# Reshaping a minibinder for a Rickettsia kinase

The target, from the Rickettsia aminoglycoside/hydroxyurea antibiotic resistance kinase: MFYQGIKITGYQNNKPIILKLSFAAQDLVNEAEALKAFSGFGAVAILAQKDNALLLERAVSSISLKEYSSDNKIAIACKVMSVLHKASVPKIHHFPNIKDQLKALDKEWDLPKTYLQKARKLRDELLQNSEPQILLHGDLHHENILQNDKQWVVIDPKRVIGYPINEVCAFIMV

The starting binder, 63 residues long: IIKKMREMKDEIGKIFSKKELSRFMNGIVYNLAIYAEKNGLTFEEKEEILKEADDIAEELKKR

Here is the predicted structure of the unmutated complex.
């Protein structure tokens, strides 16, 4: 995995922007695909894209939910998720699927055996299920939810296909 | 983690059906496995988290 690129903040036509540069172009391409899929559903907007560069609208104040000092952080996160999860899954995509990710439950984890076995059974039941899936952020945590004026926006989506409860479980563990 | 689960319990109950809650435990176990490997949790800490998650899931299914 290539380590972090460079982020440059500034303004374009009096609009706050951030320019992301990375030696690992595929990471920015993946992020752009996710941001496009979430367009209009609470993710920062893409302004321009090239191989190793991504120009985004910048949230202002950019205070993250982690830094936010209010009692309503959980309600904010849940509302952000509900808006994100209304986005359509693109017709053509190569996004990871939660069903494939859950195959990792077959590893020999150092966890209480009864719970691991229960989780594996539930995963097997899910694999038999044909219920419609949705687009998840895939890496949602308090630091990725930024204040933008009087609203909240998400950054850095990883684009995972799955179910809303999967996003909640991931959010809890971070 | 346990405090965050408890804080989210009511919201989870409002959002998800009993059918969707059946996926809660496999999601928690999956994410805990990854988290614990990075952060070096004791077996007891992992057991406490999983017990709380199981209790929450069972409580919400009964609502």
């Amino acid at each position: 995995m290539f380590y972090q690129g460079i982020k440059i903040t500034g303004y374009q036509n009096n609009k706050p922007i951030i320019l992301k540069l990375s030696f690992a172009a595929q990471d920015l391409v993946n992020e752009a695909e996710a941001l496009k899929a979430f367009s209009g559903f609470g993710a920062v907007a893409i302004l321009a894209q090239k191989d190793n560069a991504l120009l985004l609208e910048r949230a202002v104040s950019s205070i993250s939910l982690k830094e936010y000092s209010s009692d309503n952080k959980i309600a904010i996160a849940c509302k952000v998720m509900s808006v994100l999860h209304k986005a359509s899954v693109p017709k053509i995509h190569h996004f990871p699927n939660i069903k494939d990710q859950l195959k990792a439950l077959d590893k020999e984890w150092d966890l209480p055996k009864t719970y691991l076995q229960k989780a594996r059974k539930l995963r097997d039941e899910l694999l038999q299920n044909s219920e419609p899936q949705i687009l998840l952020h895939g890496d949602l945590h308090h630091e990725n939810i930024l204040q933008n004026d009087k609203q909240w926006v998400v950054i850095d989506p990883k684009r995972v296909i799955g179910y809303p409860i999967n996003e909640v479980c991931a959010f809890i563990m971070v | 983690i346990i405090k965050k689960m408890r804080e989210m319990k009511d919201e989870i109950g409002k959002i998800f059906s009993k059918k969707e809650l059946s996926r809660f435990m496999n999601g928690i176990v999956y994410n805990l496995a990854i988290y614990a490997e990075k952060n070096g949790l004791t077996f007891e800490e992992k057991e406490e988290i999983l017990k709380e998650a199981d209790d929450i899931a069972e409580e919400l299914k009964k609502r």

The binder's second helix lies between two stretches of the target, Gln101 to Glu131 and Pro164 to Met173. Its first helix reaches target Ile74, Cys78 and Ile172, while its third covers the loop around target Leu111. Every residue numbered above 63 here belongs to the target.

All structures and binding outcomes are computer predictions, not measurements.

## 1. What does Arg23Tyr do to the starting design?

It is expected to help. On the binder's second helix, Arg23 forms a salt bridge with target Glu131 and touches Leu126, Tyr163 and Ile165. Tyrosine instead lies against Leu122, Glu125 and Leu126 and hydrogen-bonds to Asn129. A ring with a polar tip may suit this partly oily patch better than a flexible charge. This candidate becomes the current lead.

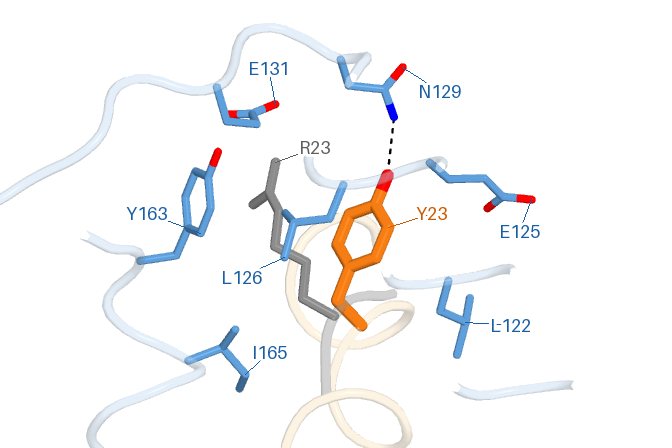
Arg23Tyr, with the old side chain in gray, the new one in orange and target residues, including Leu122, Leu126, Asn129 and Glu131, in blue. The close-ups each come from a single predicted structure, whose polar contacts are dashed; the text follows the consensus of the predictions, so the two can differ.

## 2. How does Ile1Val + Glu11Phe fare?

The pair is expected to help. At the binder's tip, valine keeps the contact with target Met173. In the first helix, phenylalanine replaces glutamate against target Cys78, plausibly a better partner for a nonpolar ring than for an acid, though neither swap is tested alone. Both join Arg23Tyr in the current lead.

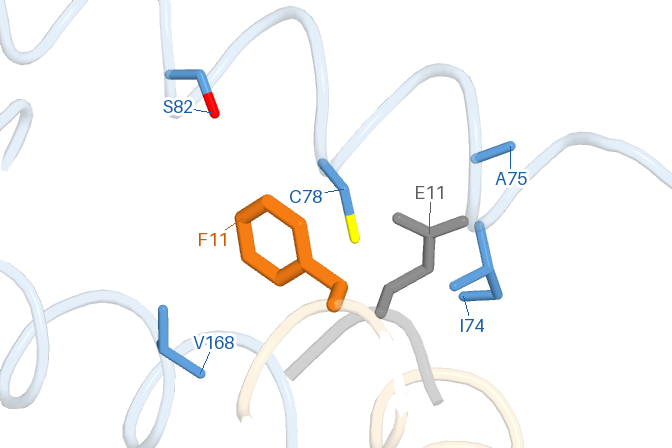
Glu11Phe beside target Ile74, Cys78 and Val168.

## 3. What happens with Asn26Ala + Ile28Glu?

These second-helix swaps are expected to hurt badly and are dropped. Alanine loses Asn26's hydrogen bond to the backbone of target Ala119. Glutamate stays against target Cys169 and Met173 but loses Ile172. Burying a charge among these nonpolar side chains is a likely cost, although either swap could contribute.

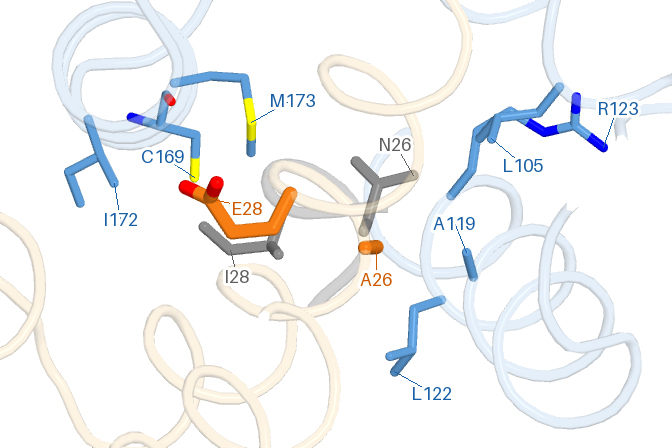
Asn26Ala + Ile28Glu with target Ala119, Leu122, Cys169, Ile172 and Met173.

## 4. What is the effect of Ala33Phe?

It is expected to hurt severely, so alanine stays. Binder Ala33 rests against target Trp109, and phenylalanine also reaches Ala104, Leu105, Leu111 and Leu116. Elsewhere, binder Asn26 loses its hydrogen bond and Ile28 leaves target Met173. The ring probably crowds the site and shifts the helix: touching more need not mean fitting better.

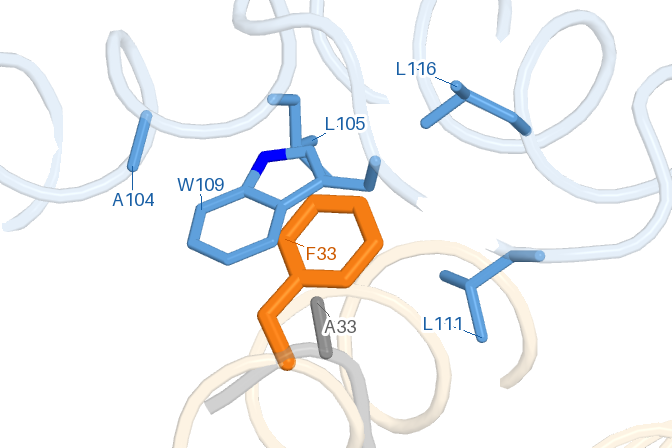
Ala33Phe among target Leu105, Trp109, Leu111 and Leu116.

## 5. Does Tyr35His + Glu47Asp change the prediction?

Little change is expected, and the current lead stands. Histidine keeps Tyr35's contact with target Met173 and adds Val174. In the third helix, aspartate settles against target Pro112, which glutamate only grazes. Both positions appear to tolerate these related side chains.

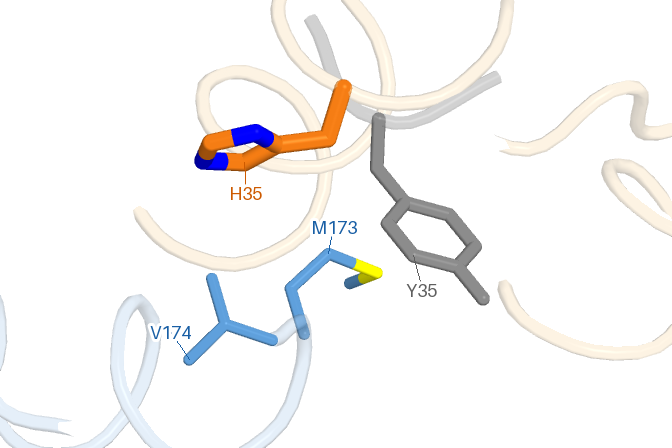
Tyr35His next to target Met173 and Val174.

## 6. What comes of Val29Leu + Tyr30Gly?

This candidate is expected to hurt greatly and is set aside. Leucine retains Val29's contacts with target Tyr115, Leu116 and Ala119 and adds Leu111. Glycine removes the ring that covers target Gln101, Leu102 and Leu105, leaving only a faint touch on Leu105. Lost packing and glycine's tendency to loosen helices could explain the result, but leucine may share the blame.

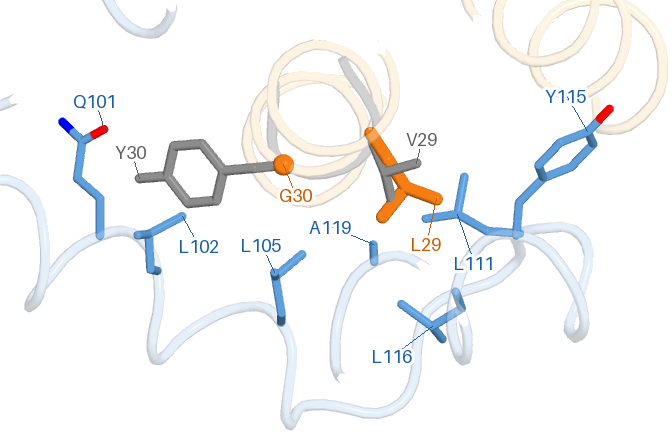
Val29Leu + Tyr30Gly with target Gln101, Leu102, Leu105, Tyr115 and Leu116.

## 7. How does the binder take Met8Ile + Leu32Ala?

The swaps are expected to hurt, and neither is kept. In the first helix, isoleucine trades Met8's contact with target Phe171 for Ile74. Binder Leu32 spans target Leu111 and Met173, whereas alanine scarcely reaches Met173. Either shorter side chain may leave nonpolar surface poorly covered.

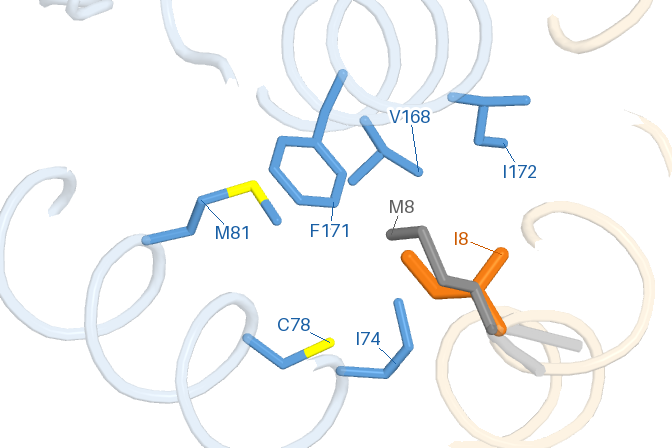
Met8Ile near target Ile74, Cys78, Phe171 and Ile172.

## 8. What about Ile34Met?

It is expected to make little difference, so isoleucine remains. Both side chains lean on target Trp109 from the second helix, and no other contact changes. This spot seems to accept a branched or a flexible nonpolar residue.

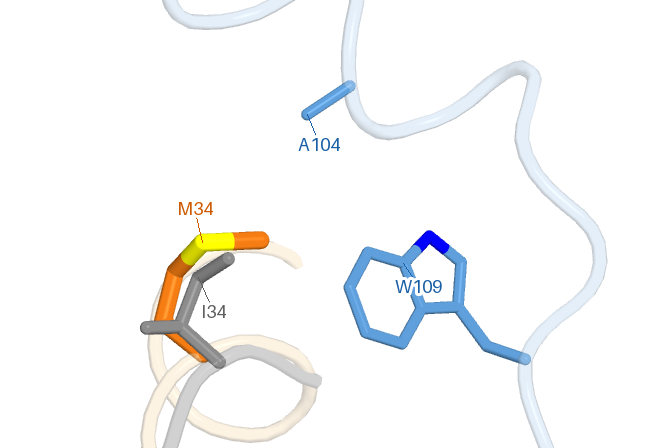
Ile34Met beside target Ala104 and Trp109.

## 9. What follows from Phe16Arg + Ile28Ser?

Together they are expected to hurt badly, and both are discarded. From a binder loop, Phe16 contacts target Pro164, Ile165 and Val168; arginine loses Val168 and brings a charge to this oily patch. Serine loses Ile28's contact with target Ile172 and only brushes Cys169 and Met173. Both swaps plausibly give up useful hydrophobic packing.

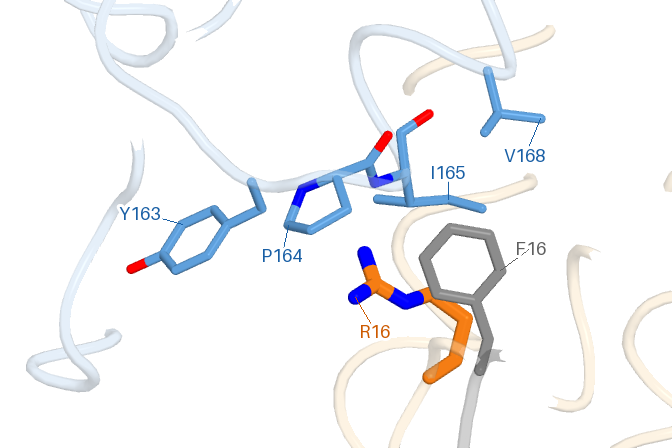
Phe16Arg with target Pro164, Ile165 and Val168.

## 10. How does Phe16Tyr compare with the current lead?

It is expected to hurt, so phenylalanine stays. Tyrosine still meets target Pro164 and Val168 but loses Ile165. Its hydroxyl finds no hydrogen bond to the target, which suggests that this patch prefers a wholly nonpolar ring.

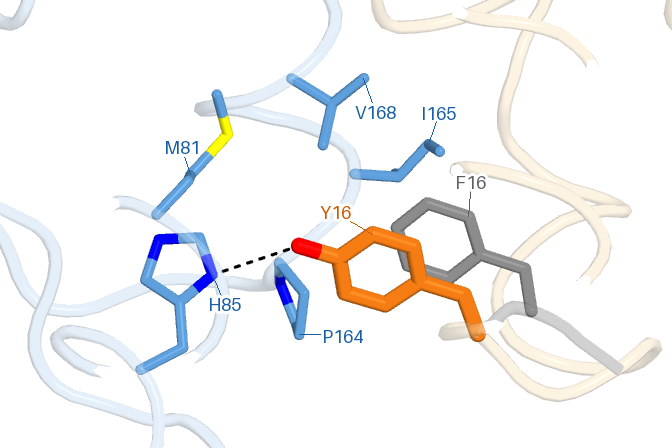
Phe16Tyr among target Met81, Pro164, Ile165 and Val168.

## 11. What does Glu7Asp + Gly27Asp do?

The combination is expected to hurt substantially and is dropped. Binder position 7 touches target Ile74 either way. In the second helix, Gly27 grazes target Cys169, while aspartate presses against it and hydrogen-bonds to Asn166. Binder Lys4 also loses its hold on target Phe171. Fitting a charge into a tight space may cost more than the new bond repays, though that swap is not isolated.

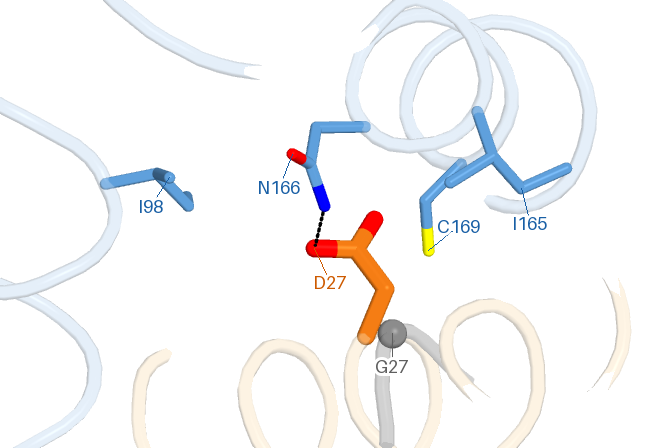
Gly27Asp facing target Ile165, Asn166 and Cys169.

## 12. Does Lys46Val alter the outlook?

It is expected neither to help nor to hurt, and is not adopted. From the third helix, Lys46 makes a salt bridge and a backbone hydrogen bond with target Asp110. Valine loses both but still touches Leu111. Those polar links may be worth little because water competes for them.

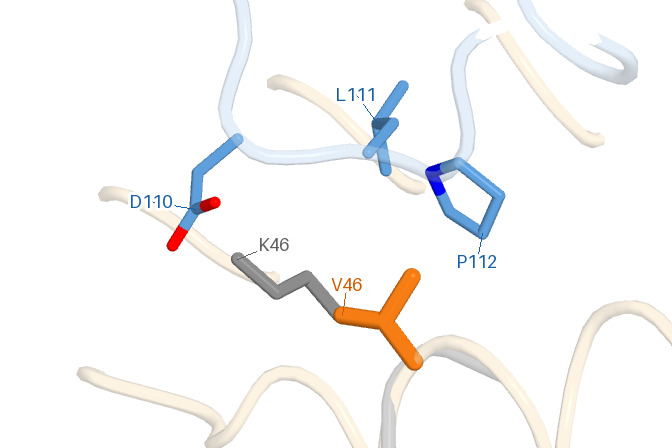
Lys46Val by target Asp110, Leu111 and Pro112.

## 13. Where does Phe11Trp + Met25Phe leave the design?

Predicted binding stays about level, and the current lead is retained. Tryptophan keeps target Cys78 and adds Val168, while Phe25 keeps target Tyr115 and Lys118 and adds Leu122. However, binder Tyr23 loses Leu122 and Val29 loses Tyr115, so the larger rings may simply redistribute the packing.

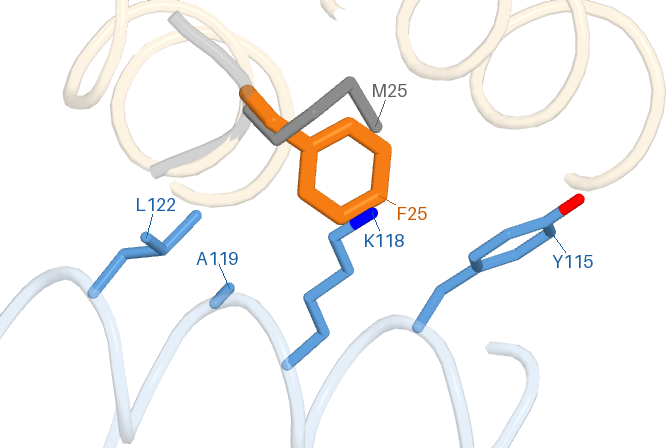
Met25Phe against target Tyr115, Lys118 and Leu122.

## 14. What happens with Asn31Tyr?

This swap is expected to hurt, so asparagine stays. Binder Asn31 sits against target Ala170 and Met173, and tyrosine adds Cys169. Meanwhile, binder Tyr35 moves from Met173 to Val174, and Met25 and Glu37 lose target Lys118 and Trp109, respectively. The extra bulk may disturb how the second helix sits.

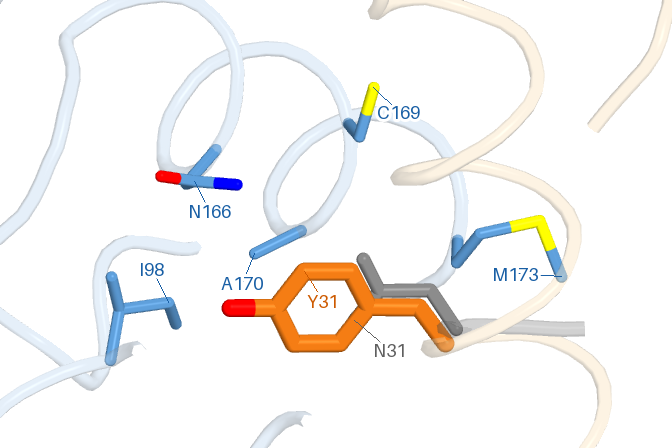
Asn31Tyr near target Cys169, Ala170 and Met173.

## 15. How does Lys46Arg fare?

No real change is expected, and lysine is kept. Arginine reproduces the salt bridge and backbone hydrogen bond to target Asp110, along with the Leu111 contact. Since valine does about as well, this binder position seems permissive.

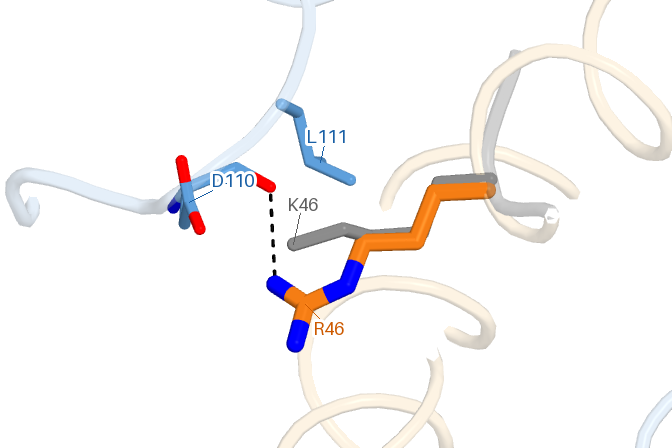
Lys46Arg beside target Asp110 and Leu111.

## 16. What is the effect of Asn26Leu + Tyr30Phe?

The pair is expected to be roughly neutral and is not carried forward. Leucine gives up the hydrogen bond to target Ala119 but lies against Ala119, Leu122, Arg123 and Leu126, perhaps making up the difference. Phenylalanine preserves Tyr30's contacts with target Gln101, Leu102 and Leu105, suggesting that the ring matters more than the hydroxyl.

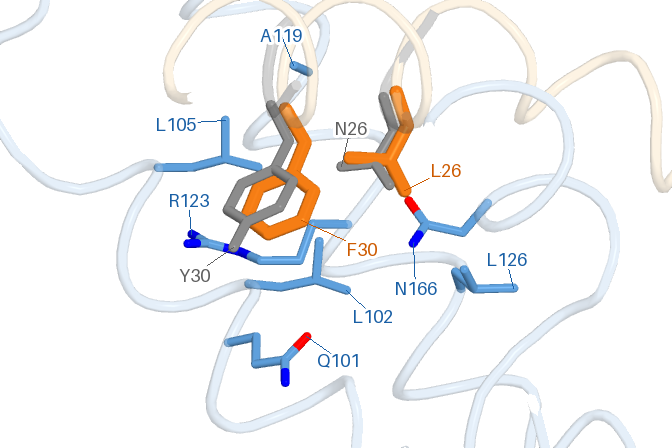
Asn26Leu + Tyr30Phe with target Leu102, Leu105, Ala119, Arg123 and Leu126.

## 17. What comes of Asn26Arg + Glu47Arg?

They are expected to hurt, leaving the current lead in place. Binder Arg26 reaches target Leu102 and Leu126 but loses the Ala119 hydrogen bond, while Arg47 sits more closely against target Pro112 than glutamate does. A positive charge among leucines and beside target Arg123 may be unwelcome, but the swaps' effects cannot be separated.

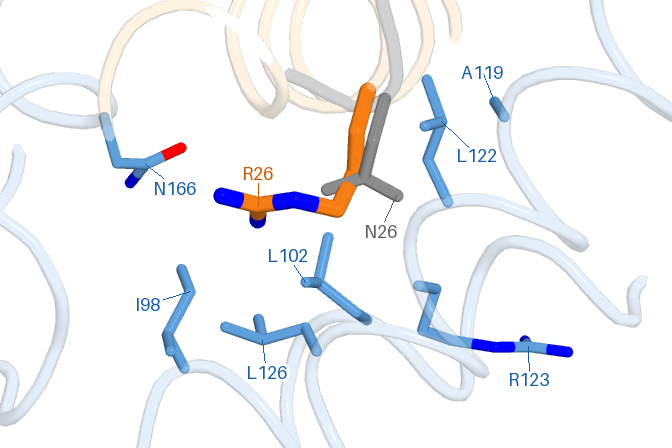
Asn26Arg among target Leu102, Leu122, Arg123 and Leu126.

## 18. What about Ala33Ile + Leu50Phe?

This candidate is expected to hurt severely and is set aside. Isoleucine keeps target Trp109, phenylalanine in the third helix keeps target Pro112 and Tyr115, and both newly touch Leu111. Crowding around that target loop would agree with the Ala33Phe result, although Leu50Phe may also play a part.

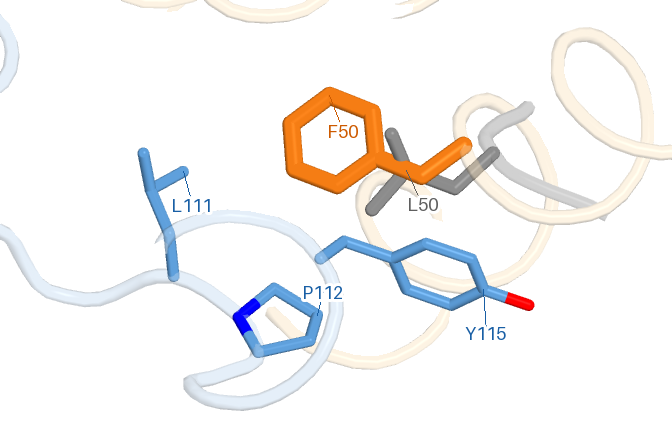
Leu50Phe next to target Leu111, Pro112 and Tyr115.

## Which design comes out ahead?

The best is candidate 2, carrying Ile1Val + Glu11Phe + Arg23Tyr. It is predicted to bind far better than the starting design, and its interface is modelled with confidence.

Its sequence: VIKKMREMKDFIGKIFSKKELSYFMNGIVYNLAIYAEKNGLTFEEKEEILKEADDIAEELKKR

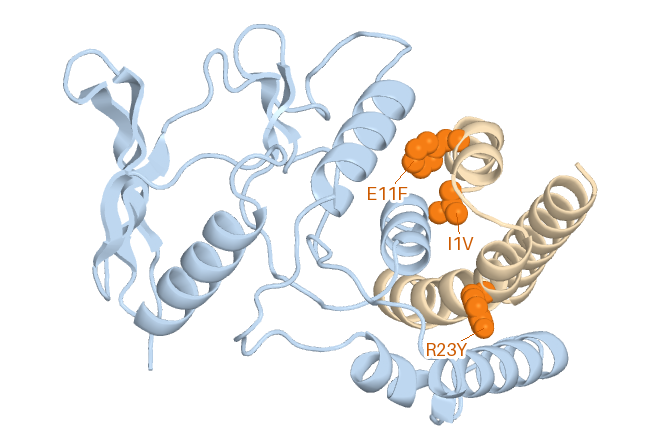
The whole final complex, with the target in pale blue, the binder in pale orange and the side chains that differ from the start as orange spheres.

## What does this target want from a binder?

The predictions favor a closely fitted, largely nonpolar second helix. Binder Ile28 lies against target Cys169, Ile172 and Met173, an aromatic ring at 30 covers Leu102 and Leu105, and Leu32 spans Leu111 and Met173, although the evidence for each comes from paired swaps. Single swaps support tyrosine at 23, near target Leu126 and Asn129, and phenylalanine at 16, on Pro164, Ile165 and Val168. A ring at 11 against target Cys78 is favored in combination with Val1.

Binder positions 34 and 46 tolerate the alternatives tried, and 26 appears to take asparagine or leucine. The predictions favor keeping alanine at 33, asparagine at 31 and probably glycine at 27. They argue against adding bulk at those positions, trimming away the central hydrophobic side chains, or placing charged and polar groups on the target's oily patches.